User: A loop methionine sits beside the strands of this site on a T9SS type A sorting domain-containing protein from an Ignavibacteria bacterium. The binder is a nanobody, numbered sequentially rather than by an antibody scheme.

Target: MIGTPDNFSLTQNYPNPFNPSTKISYSIPSEGKVSLSIFDMTGKEVKSLVNSVQTAGYYSVSFDGSSLASGVYYYRVTVTGQNNFVATRKMLLVK

Starting nanobody: QVQLVESGGGLVQAGGSLRLSCAASGFTISNADGYWYRQAPGKEREWVAAISDDGGITRYADSVKGRFTISRDNAKNTVYLQMNSLKPEDTAVYYCNVIRIDSGGIVSFYWGQGTQVTVSA

Structure prediction before any mutation:
Amino acid sequence: MIGTPDNFSLTQNYPNPFNPSTKISYSIPSEGKVSLSIFDMTGKEVKSLVNSVQTAGYYSVSFDGSSLASGVYYYRVTVTGQNNFVATRKMLLVK
Amino acid sequence: QVQLVESGGGLVQAGGSLRLSCAASGFTISNADGYWYRQAPGKEREWVAAISDDGGITRYADSVKGRFTISRDNAKNTVYLQMNSLKPEDTAVYYCNVIRIDSGGIVSFYWGQGTQVTVSA
Repeated sequence: MIGTPDNFSLTQNYPNPFNPSTKISYSIPSEGKVSLSIFDMTGKEVKSLVNSVQTAGYYSVSFDGSSLASGVYYYRVTVTGQNNFVATRKMLLVK
Repeated sequence: QVQLVESGGGLVQAGGSLRLSCAASGFTISNADGYWYRQAPGKEREWVAAISDDGGITRYADSVKGRFTISRDNAKNTVYLQMNSLKPEDTAVYYCNVIRIDSGGIVSFYWGQGTQVTVSA
């Protein structure tokens, strides 16, 4: 779909499970400050993929897990602006 | 309260078998993927196996492929790990794990106490 999204979304990463790379996609319907980060099973942030103001749109960000151990990770998007959004999903790294 | 309880560990000779159980209470595991990890003395905790919420997809670490089988019984709110052809290298404390994510995005990690598996030569 080309154009401005109607809704916020955070989709399941693809591929999942992944080895060692995957893509994370989200959409924002209005401009906002976006934070997209990866966390390990202890809750430690292992990577910040997005930390900036973004205009309304569809976004896809690559993540490279080559330096990480196989296992479960989660990613969280936070959007702050005219409307706020938070979503979290799990992904599995199988090297 | 959310609890995970592992059981079924013990001492076994190389080549033997054990079946581990992870019983959940305080939440319904049928809506969650199941995971097993293990930790050998002096080593970091490592991922062993994963099973999807409906049981249709399983994945294994290379070190256990072909020997271990993860399964689930959602009616009993339980995930299992069948461990065959055990080796001394499999000696570890085995943990099951669940991540809960609430409506505000708060993540809670739940681990059981672990169950010891010891494989003698």

How do they meet?

Reply: The nanobody's CDR3 covers that methionine, the target's M41, while its framework Y37 hydrogen-bonds to the backbone of target V72 and its W47 lies against S70, G71, L92 and V94. All structures and binding effects here come from computation, not measurement.

User: Take the nanobody mutant R100->L/F109->T. In CDR3, R100 has no lasting contact, while F109 rests on the target's M41, T42, G43 and Y74. How does it compare with the start?

Reply: It is predicted to bind more weakly, so the start remains the current lead. No reliable binding arrangement emerges. Threonine may be too small and polar to stand in for the ring, but the replacements aren't separated.

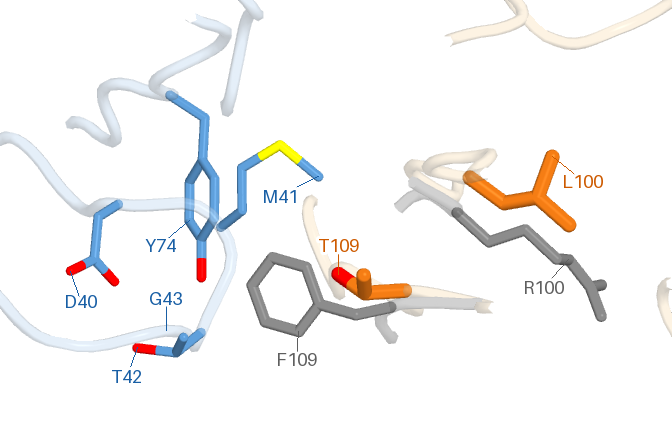
F109->T/R100->L near target M41, T42, G43 and Y74, with old side chains gray, new ones orange and target residues blue. Here and below, any dashes link polar atoms that lie close in one sampled model; only those that persist from model to model count as bonds in the text.

User: D54 in CDR2 and I106 in CDR3 both stay clear of the target. Is D54->G/I106->D worth pursuing?

Reply: Yes, it is predicted to bind better and becomes the current lead. Neither new residue holds on to the target, so the contacts don't explain the gain.

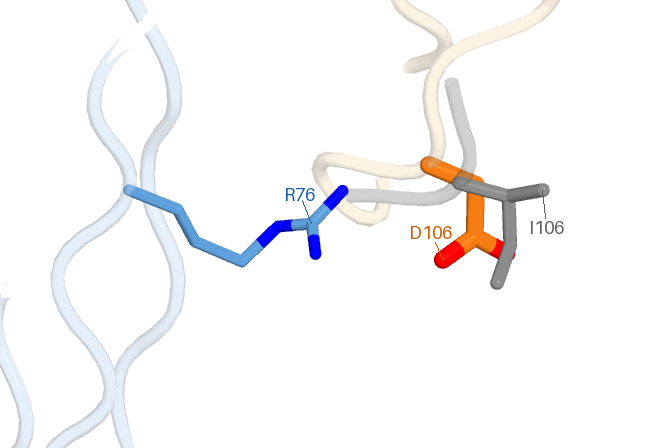
I106->D near target R76.

User: Is binding gained or reduced with N31->T/G54->D? Neither N31, in CDR1, nor G54 engages the target.

Reply: Neither; predicted binding is about the same, and the lead stays. Both positions remain out of contact. Restoring D54 costs little, hinting that I106->D supplied the earlier gain, though N31->T clouds the comparison.

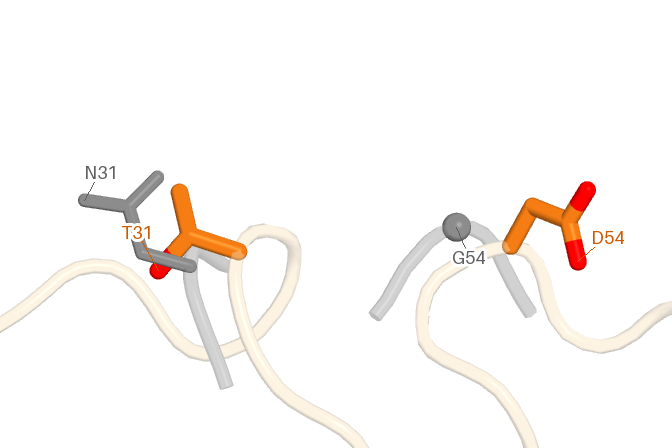
N31->T/G54->D, with no target residue close enough to draw.

User: How would F109->W change engagement, given that F109 covers target M41, T42, G43 and Y74?

Reply: It leaves modelled engagement about unchanged and isn't kept. W109 meets M41, V72 and Y74, giving up T42 and G43. The nanobody's D33 and Y35 also reach K90, and its R45 reaches M41. The larger ring seems to trade contacts without net benefit.

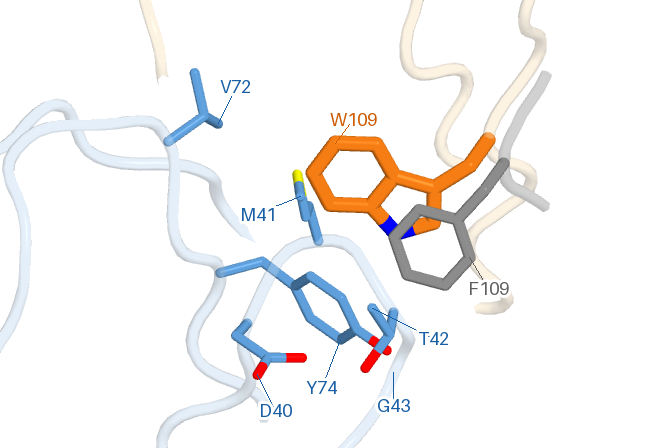
F109->W among target M41, T42, G43, V72 and Y74.

User: Y35 in CDR1 leans on target V72, and D106 has no partner. How does Y35->N/D106->E compare?

Reply: It is predicted to bind more weakly than the current lead. N35 only grazes V72, E106 finds no partner, and F109 loses T42. Removing the ring from a hydrophobic neighbor is a plausible cause, though not an isolated one.

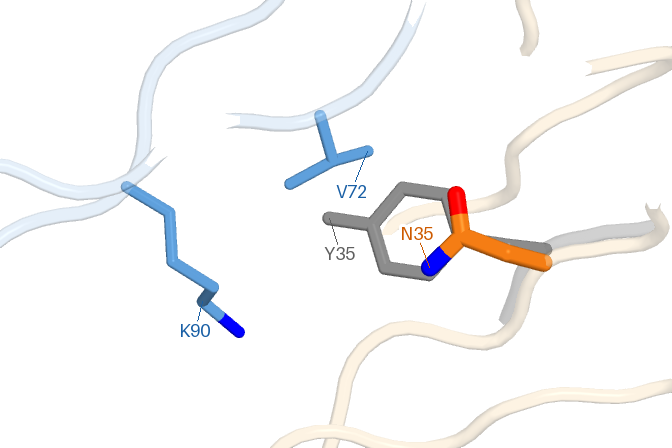
Y35->N beside target V72 and K90.

User: Is F109->L worth pursuing? It replaces the ring over target M41, T42, G43 and Y74.

Reply: Yes, predicted binding improves, making this the current lead. L109 keeps M41, T42 and Y74 and releases G43. The spot apparently needs no aromatic ring, and a flexible hydrophobic side chain may fit it more comfortably.

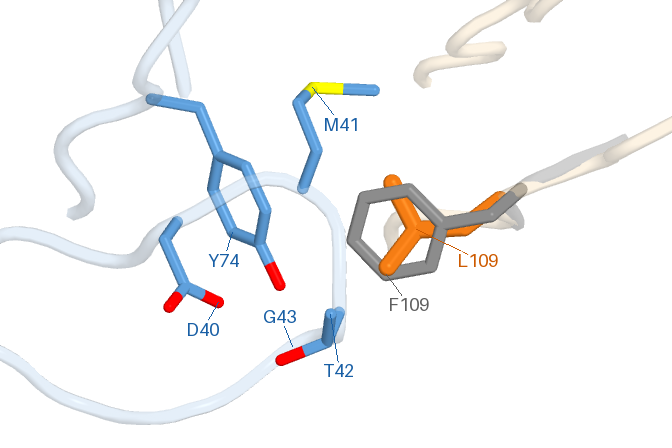
F109->L against target M41, T42, G43 and Y74.

User: I99 in CDR3 nestles among target M41, Y74 and K90. Is binding gained or reduced with I99->T?

Reply: Greatly reduced, in the prediction. T99 merely brushes M41 and K90 and loses Y74. Threonine is branched like isoleucine but shorter and polar, so it probably underfills a hollow lined by methionine, tyrosine and lysine's hydrocarbon stem.

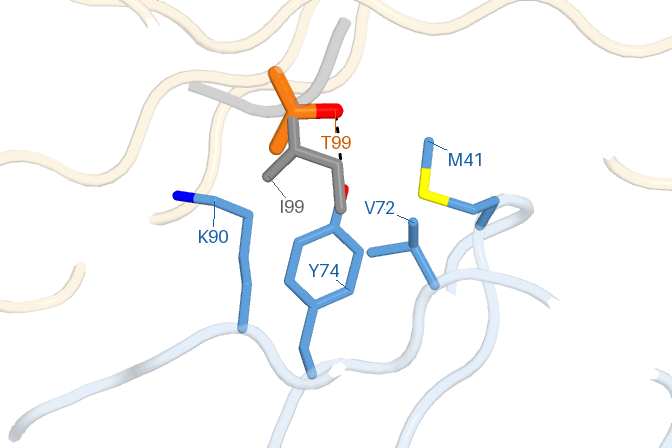
I99->T among target M41, V72, Y74 and K90.

User: I101, also in CDR3, lies along target T88, R89 and K90. How would I101->V change engagement?

Reply: It weakens predicted engagement. V101 retains only T88, suggesting that isoleucine's extra carbon provides the reach along this strand.

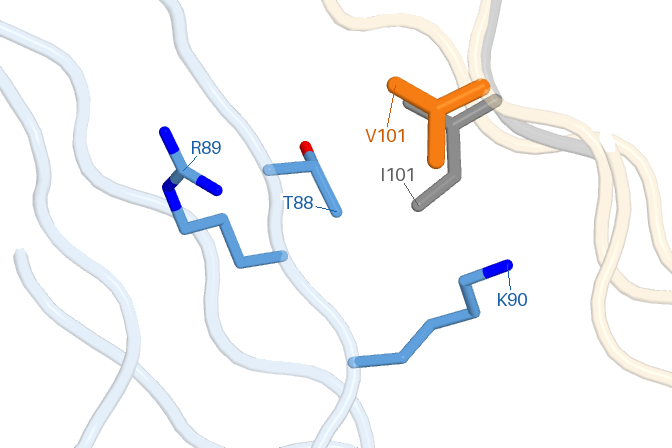
I101->V beside target T88, R89 and K90.

User: How does S52->I/R100->L compare? Neither S52, in CDR2, nor R100 makes a lasting contact.

Reply: It is predicted to bind more tightly and becomes the current lead. I52 settles on target P17, while L100 stays unengaged. The nanobody's I57 also gains P17, Y37 adds packing against V72 and R59 reaches V94, though L109 loses M41. Covering the nonpolar proline is the likeliest benefit, but neither replacement is tested alone. Leucine at 100 is evidently tolerated, casting suspicion on the earlier F109->T.

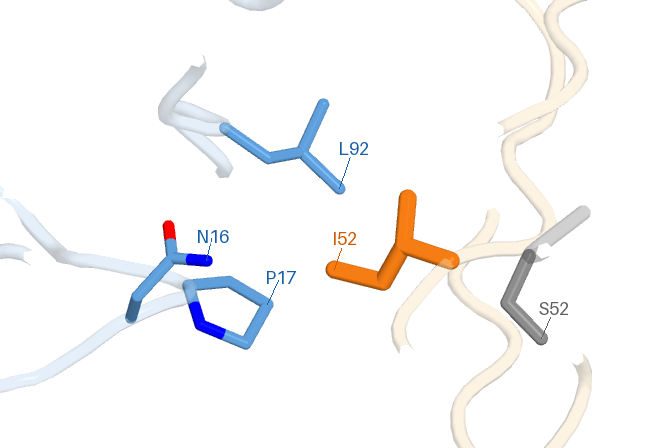
S52->I near target N16, P17 and L92.

User: Y35 rests on target V72, which CDR3's N97 now just skims. Is Y35->W/N97->K worth pursuing?

Reply: No, it is predicted to bind far worse, with no dependable placement on the target. Both side chains grow, which may crowd the area, and lysine brings charge toward a nonpolar surface. Either could be responsible.

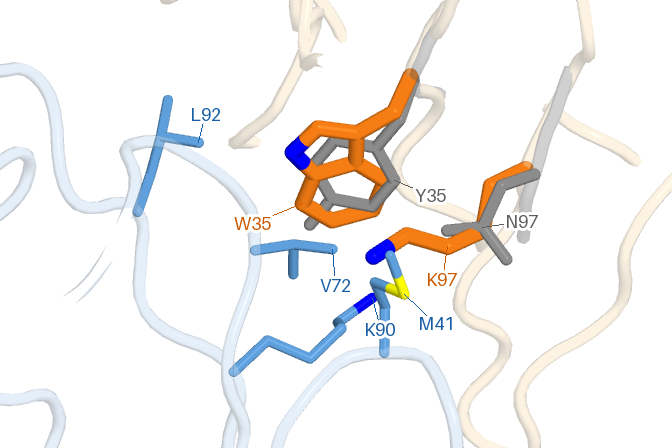
Y35->W/N97->K laid onto the lead's pose, near target M41, V72, K90 and L92.

User: Is binding gained or reduced with N97->T alone, replacing that light touch on V72?

Reply: Gained, by prediction, and this becomes the current lead. T97 presses against target M41, L109 picks up M41 and Y74, and framework W111 hydrogen-bonds to the M41 backbone. A compact, less polar side chain seems to let the methionine settle among its neighbors.

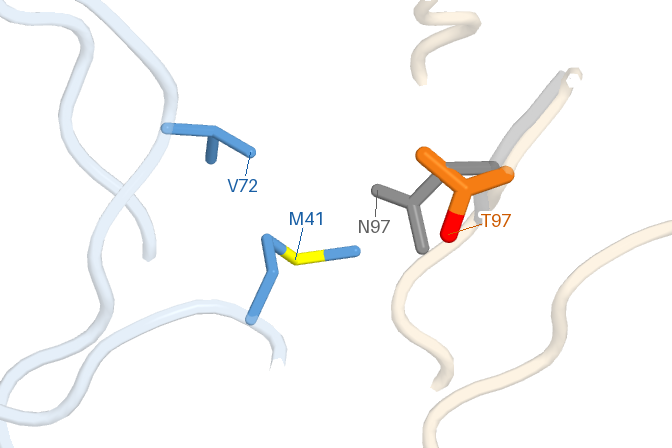
N97->T beside target M41 and V72.

User: How would Y35->R/I99->V change engagement? Y35 contacts target V72, and I99 now contacts M41, V72 and K90.

Reply: It sharply weakens predicted engagement, and the nanobody shifts. R35 moves to M41 and V99 to Y74. D33 gains a hydrogen bond to Y74 and I52 meets V72, but Y37 loses its hydrogen bond and packing at V72, and W47 loses S70. Added charge, reduced bulk or both may unseat the hydrophobic center.

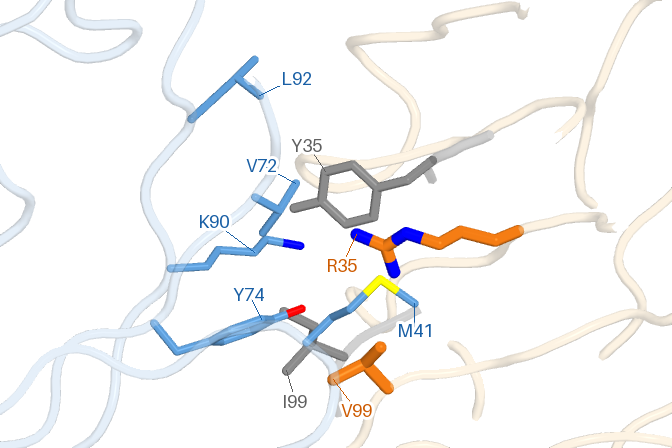
I99->V/Y35->R among target M41, V72, Y74, K90 and L92.

User: How does I99->E compare, in that same spot between target M41, V72 and K90?

Reply: It is predicted to bind far more weakly, and no convincing complex forms. Although K90 offers an opposite charge, burying a carboxylate beside methionine and valine probably costs too much.

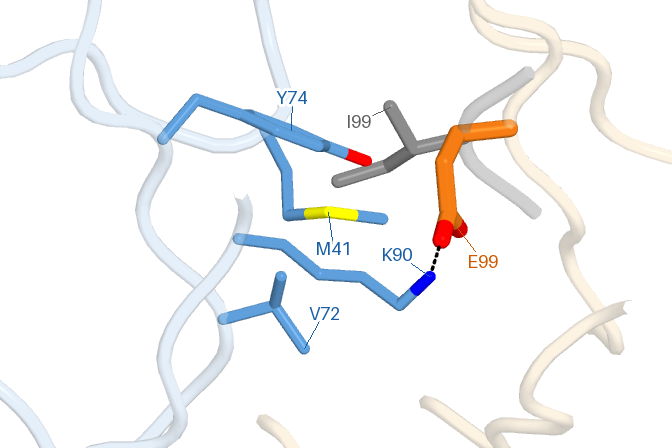
I99->E near target M41, V72, Y74 and K90.

User: D33 in CDR1 now forms a salt bridge with target K90, and A50 in CDR2 touches L92. Is D33->W/A50->L worth pursuing?

Reply: No, predicted binding is far worse, and the nanobody's position becomes uncertain. Tryptophan cannot make the salt bridge, and leucine may not fit where alanine does. Their shares of the loss are unknown.

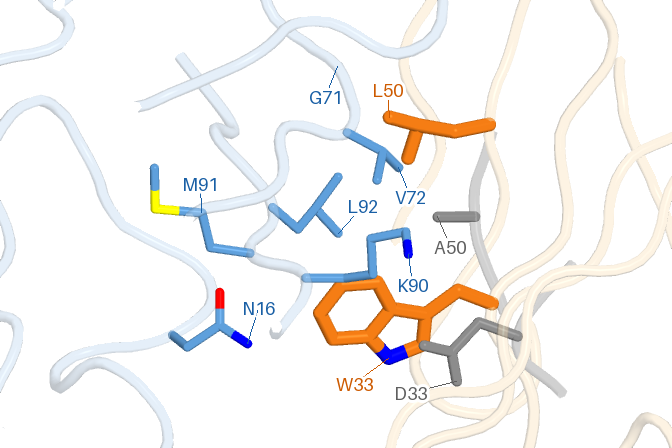
D33->W/A50->L near target V72, K90 and L92.

User: R59 in CDR2 spans target P17, L92 and V94, while G104 in CDR3 grazes V86. Is binding gained or reduced with R59->L/G104->I?

Reply: Reduced, according to the prediction. L59 keeps P17 and L92 but misses V94, and I104 still only grazes V86. A50 also loses L92, and I52 loses P17. Leucine may be too short here, though the lost glycine could matter too.

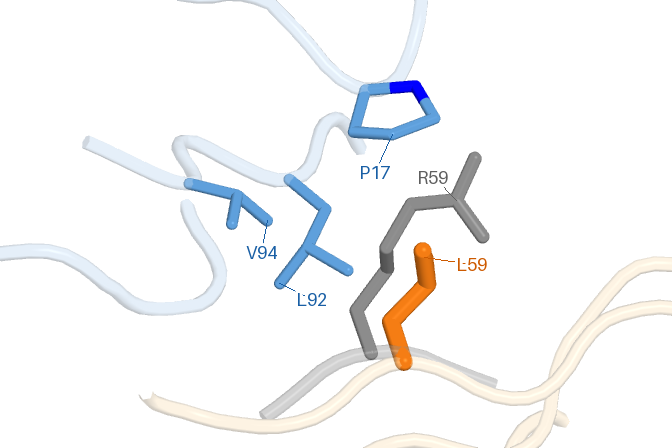
R59->L beside target P17, L92 and V94.

User: How would D33->K/L109->T change engagement? D33 pairs with target K90, and L109 covers M41, T42 and Y74.

Reply: It greatly weakens predicted engagement, leaving no trustworthy binding geometry. K33 would face a like charge, and T109 would offer less hydrophobic cover. Both mutants with T109 fare poorly, but each carries another replacement.

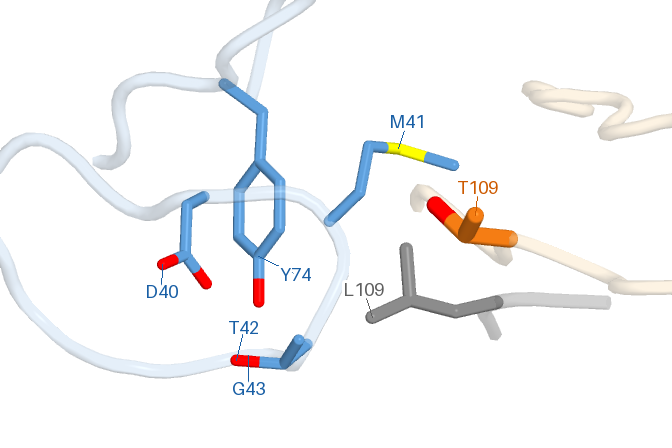
L109->T laid onto the lead's pose, near target M41, T42, G43 and Y74.

User: How does R59->Y/G104->A compare? Again, R59 spans target P17, L92 and V94, and G104 skims V86.

Reply: It is predicted to bind about as the current lead does, and isn't kept. Y59 holds P17 and L92, A104 skims V86, and I52 loses P17. V94 is missed here too, so that loss alone hardly explains the leucine mutant. A large side chain at 59 may suffice, or alanine may suit 104 better than isoleucine.

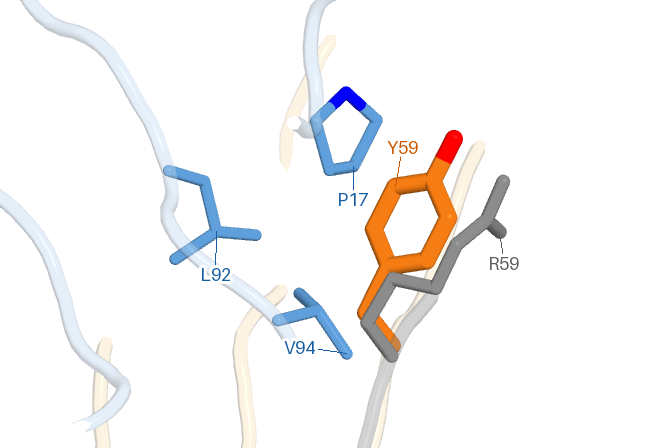
R59->Y beside target P17, L92 and V94.

User: Is I101->Q worth pursuing, where I101 runs along target T88, R89 and K90?

Reply: No, it is predicted to bind worse. Q101 keeps only T88, and Y37 loses its packing against V72. Glutamine has length and valine has nonpolar character, but this position appears to need both.

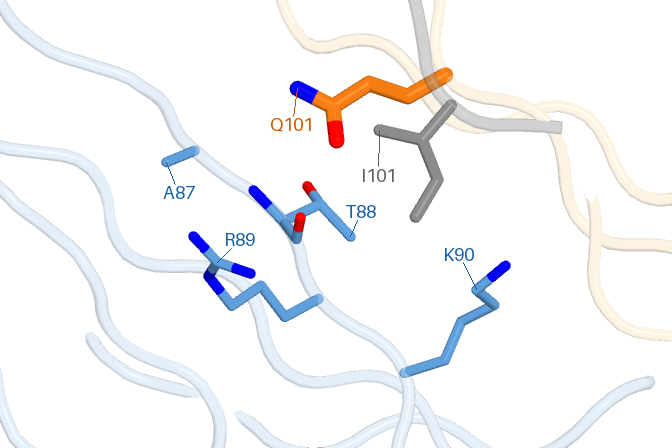
I101->Q near target T88, R89 and K90.

User: Which design comes out best overall?

Reply: The lead carrying S52->I, D54->G, N97->T, R100->L, I106->D and F109->L. It is predicted to bind far better than the start, with a confidently modelled interface.

Final nanobody: QVQLVESGGGLVQAGGSLRLSCAASGFTISNADGYWYRQAPGKEREWVAAIIDGGGITRYADSVKGRFTISRDNAKNTVYLQMNSLKPEDTAVYYCTVILIDSGGDVSLYWGQGTQVTVSA

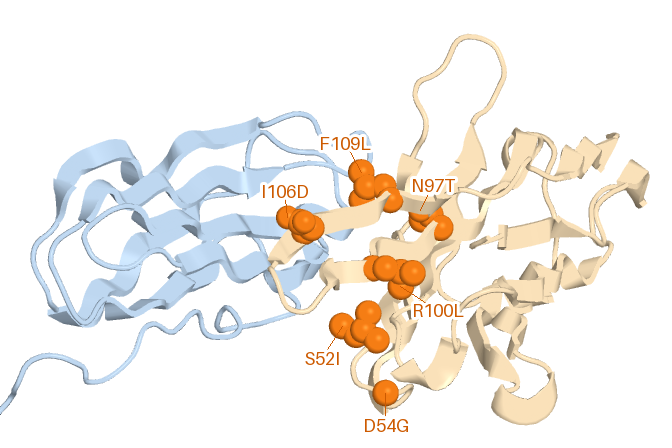
The whole final complex, target pale blue and nanobody pale orange, with side chains that differ from the start as orange spheres.

User: What does this target want from a binder?

Reply: The predictions favor snug, mostly nonpolar cover around the target's M41, V72 and Y74: isoleucine at nanobody position 99, compact threonine at 97, and leucine over an aromatic ring at 109. They also favor isoleucine at 101 along target T88 to K90.

Paired replacements suggest, less firmly, keeping tyrosine at 35 against V72, aspartate at 33 opposite K90, a small residue at 50 beside L92, and isoleucine at 52 with arginine or tyrosine at 59 over P17. The nanobody's Y37, G105 and W111 supply modelled hydrogen bonds to V72, T88 and M41 respectively, and W47 covers S70, G71, L92 and V94, though none is varied.

The predictions disfavor shorter or polar side chains at 99 and 101, and above all charge at 99. Added bulk or positive charge at 33, 35 and 97 also looks risky, as does threonine at 109.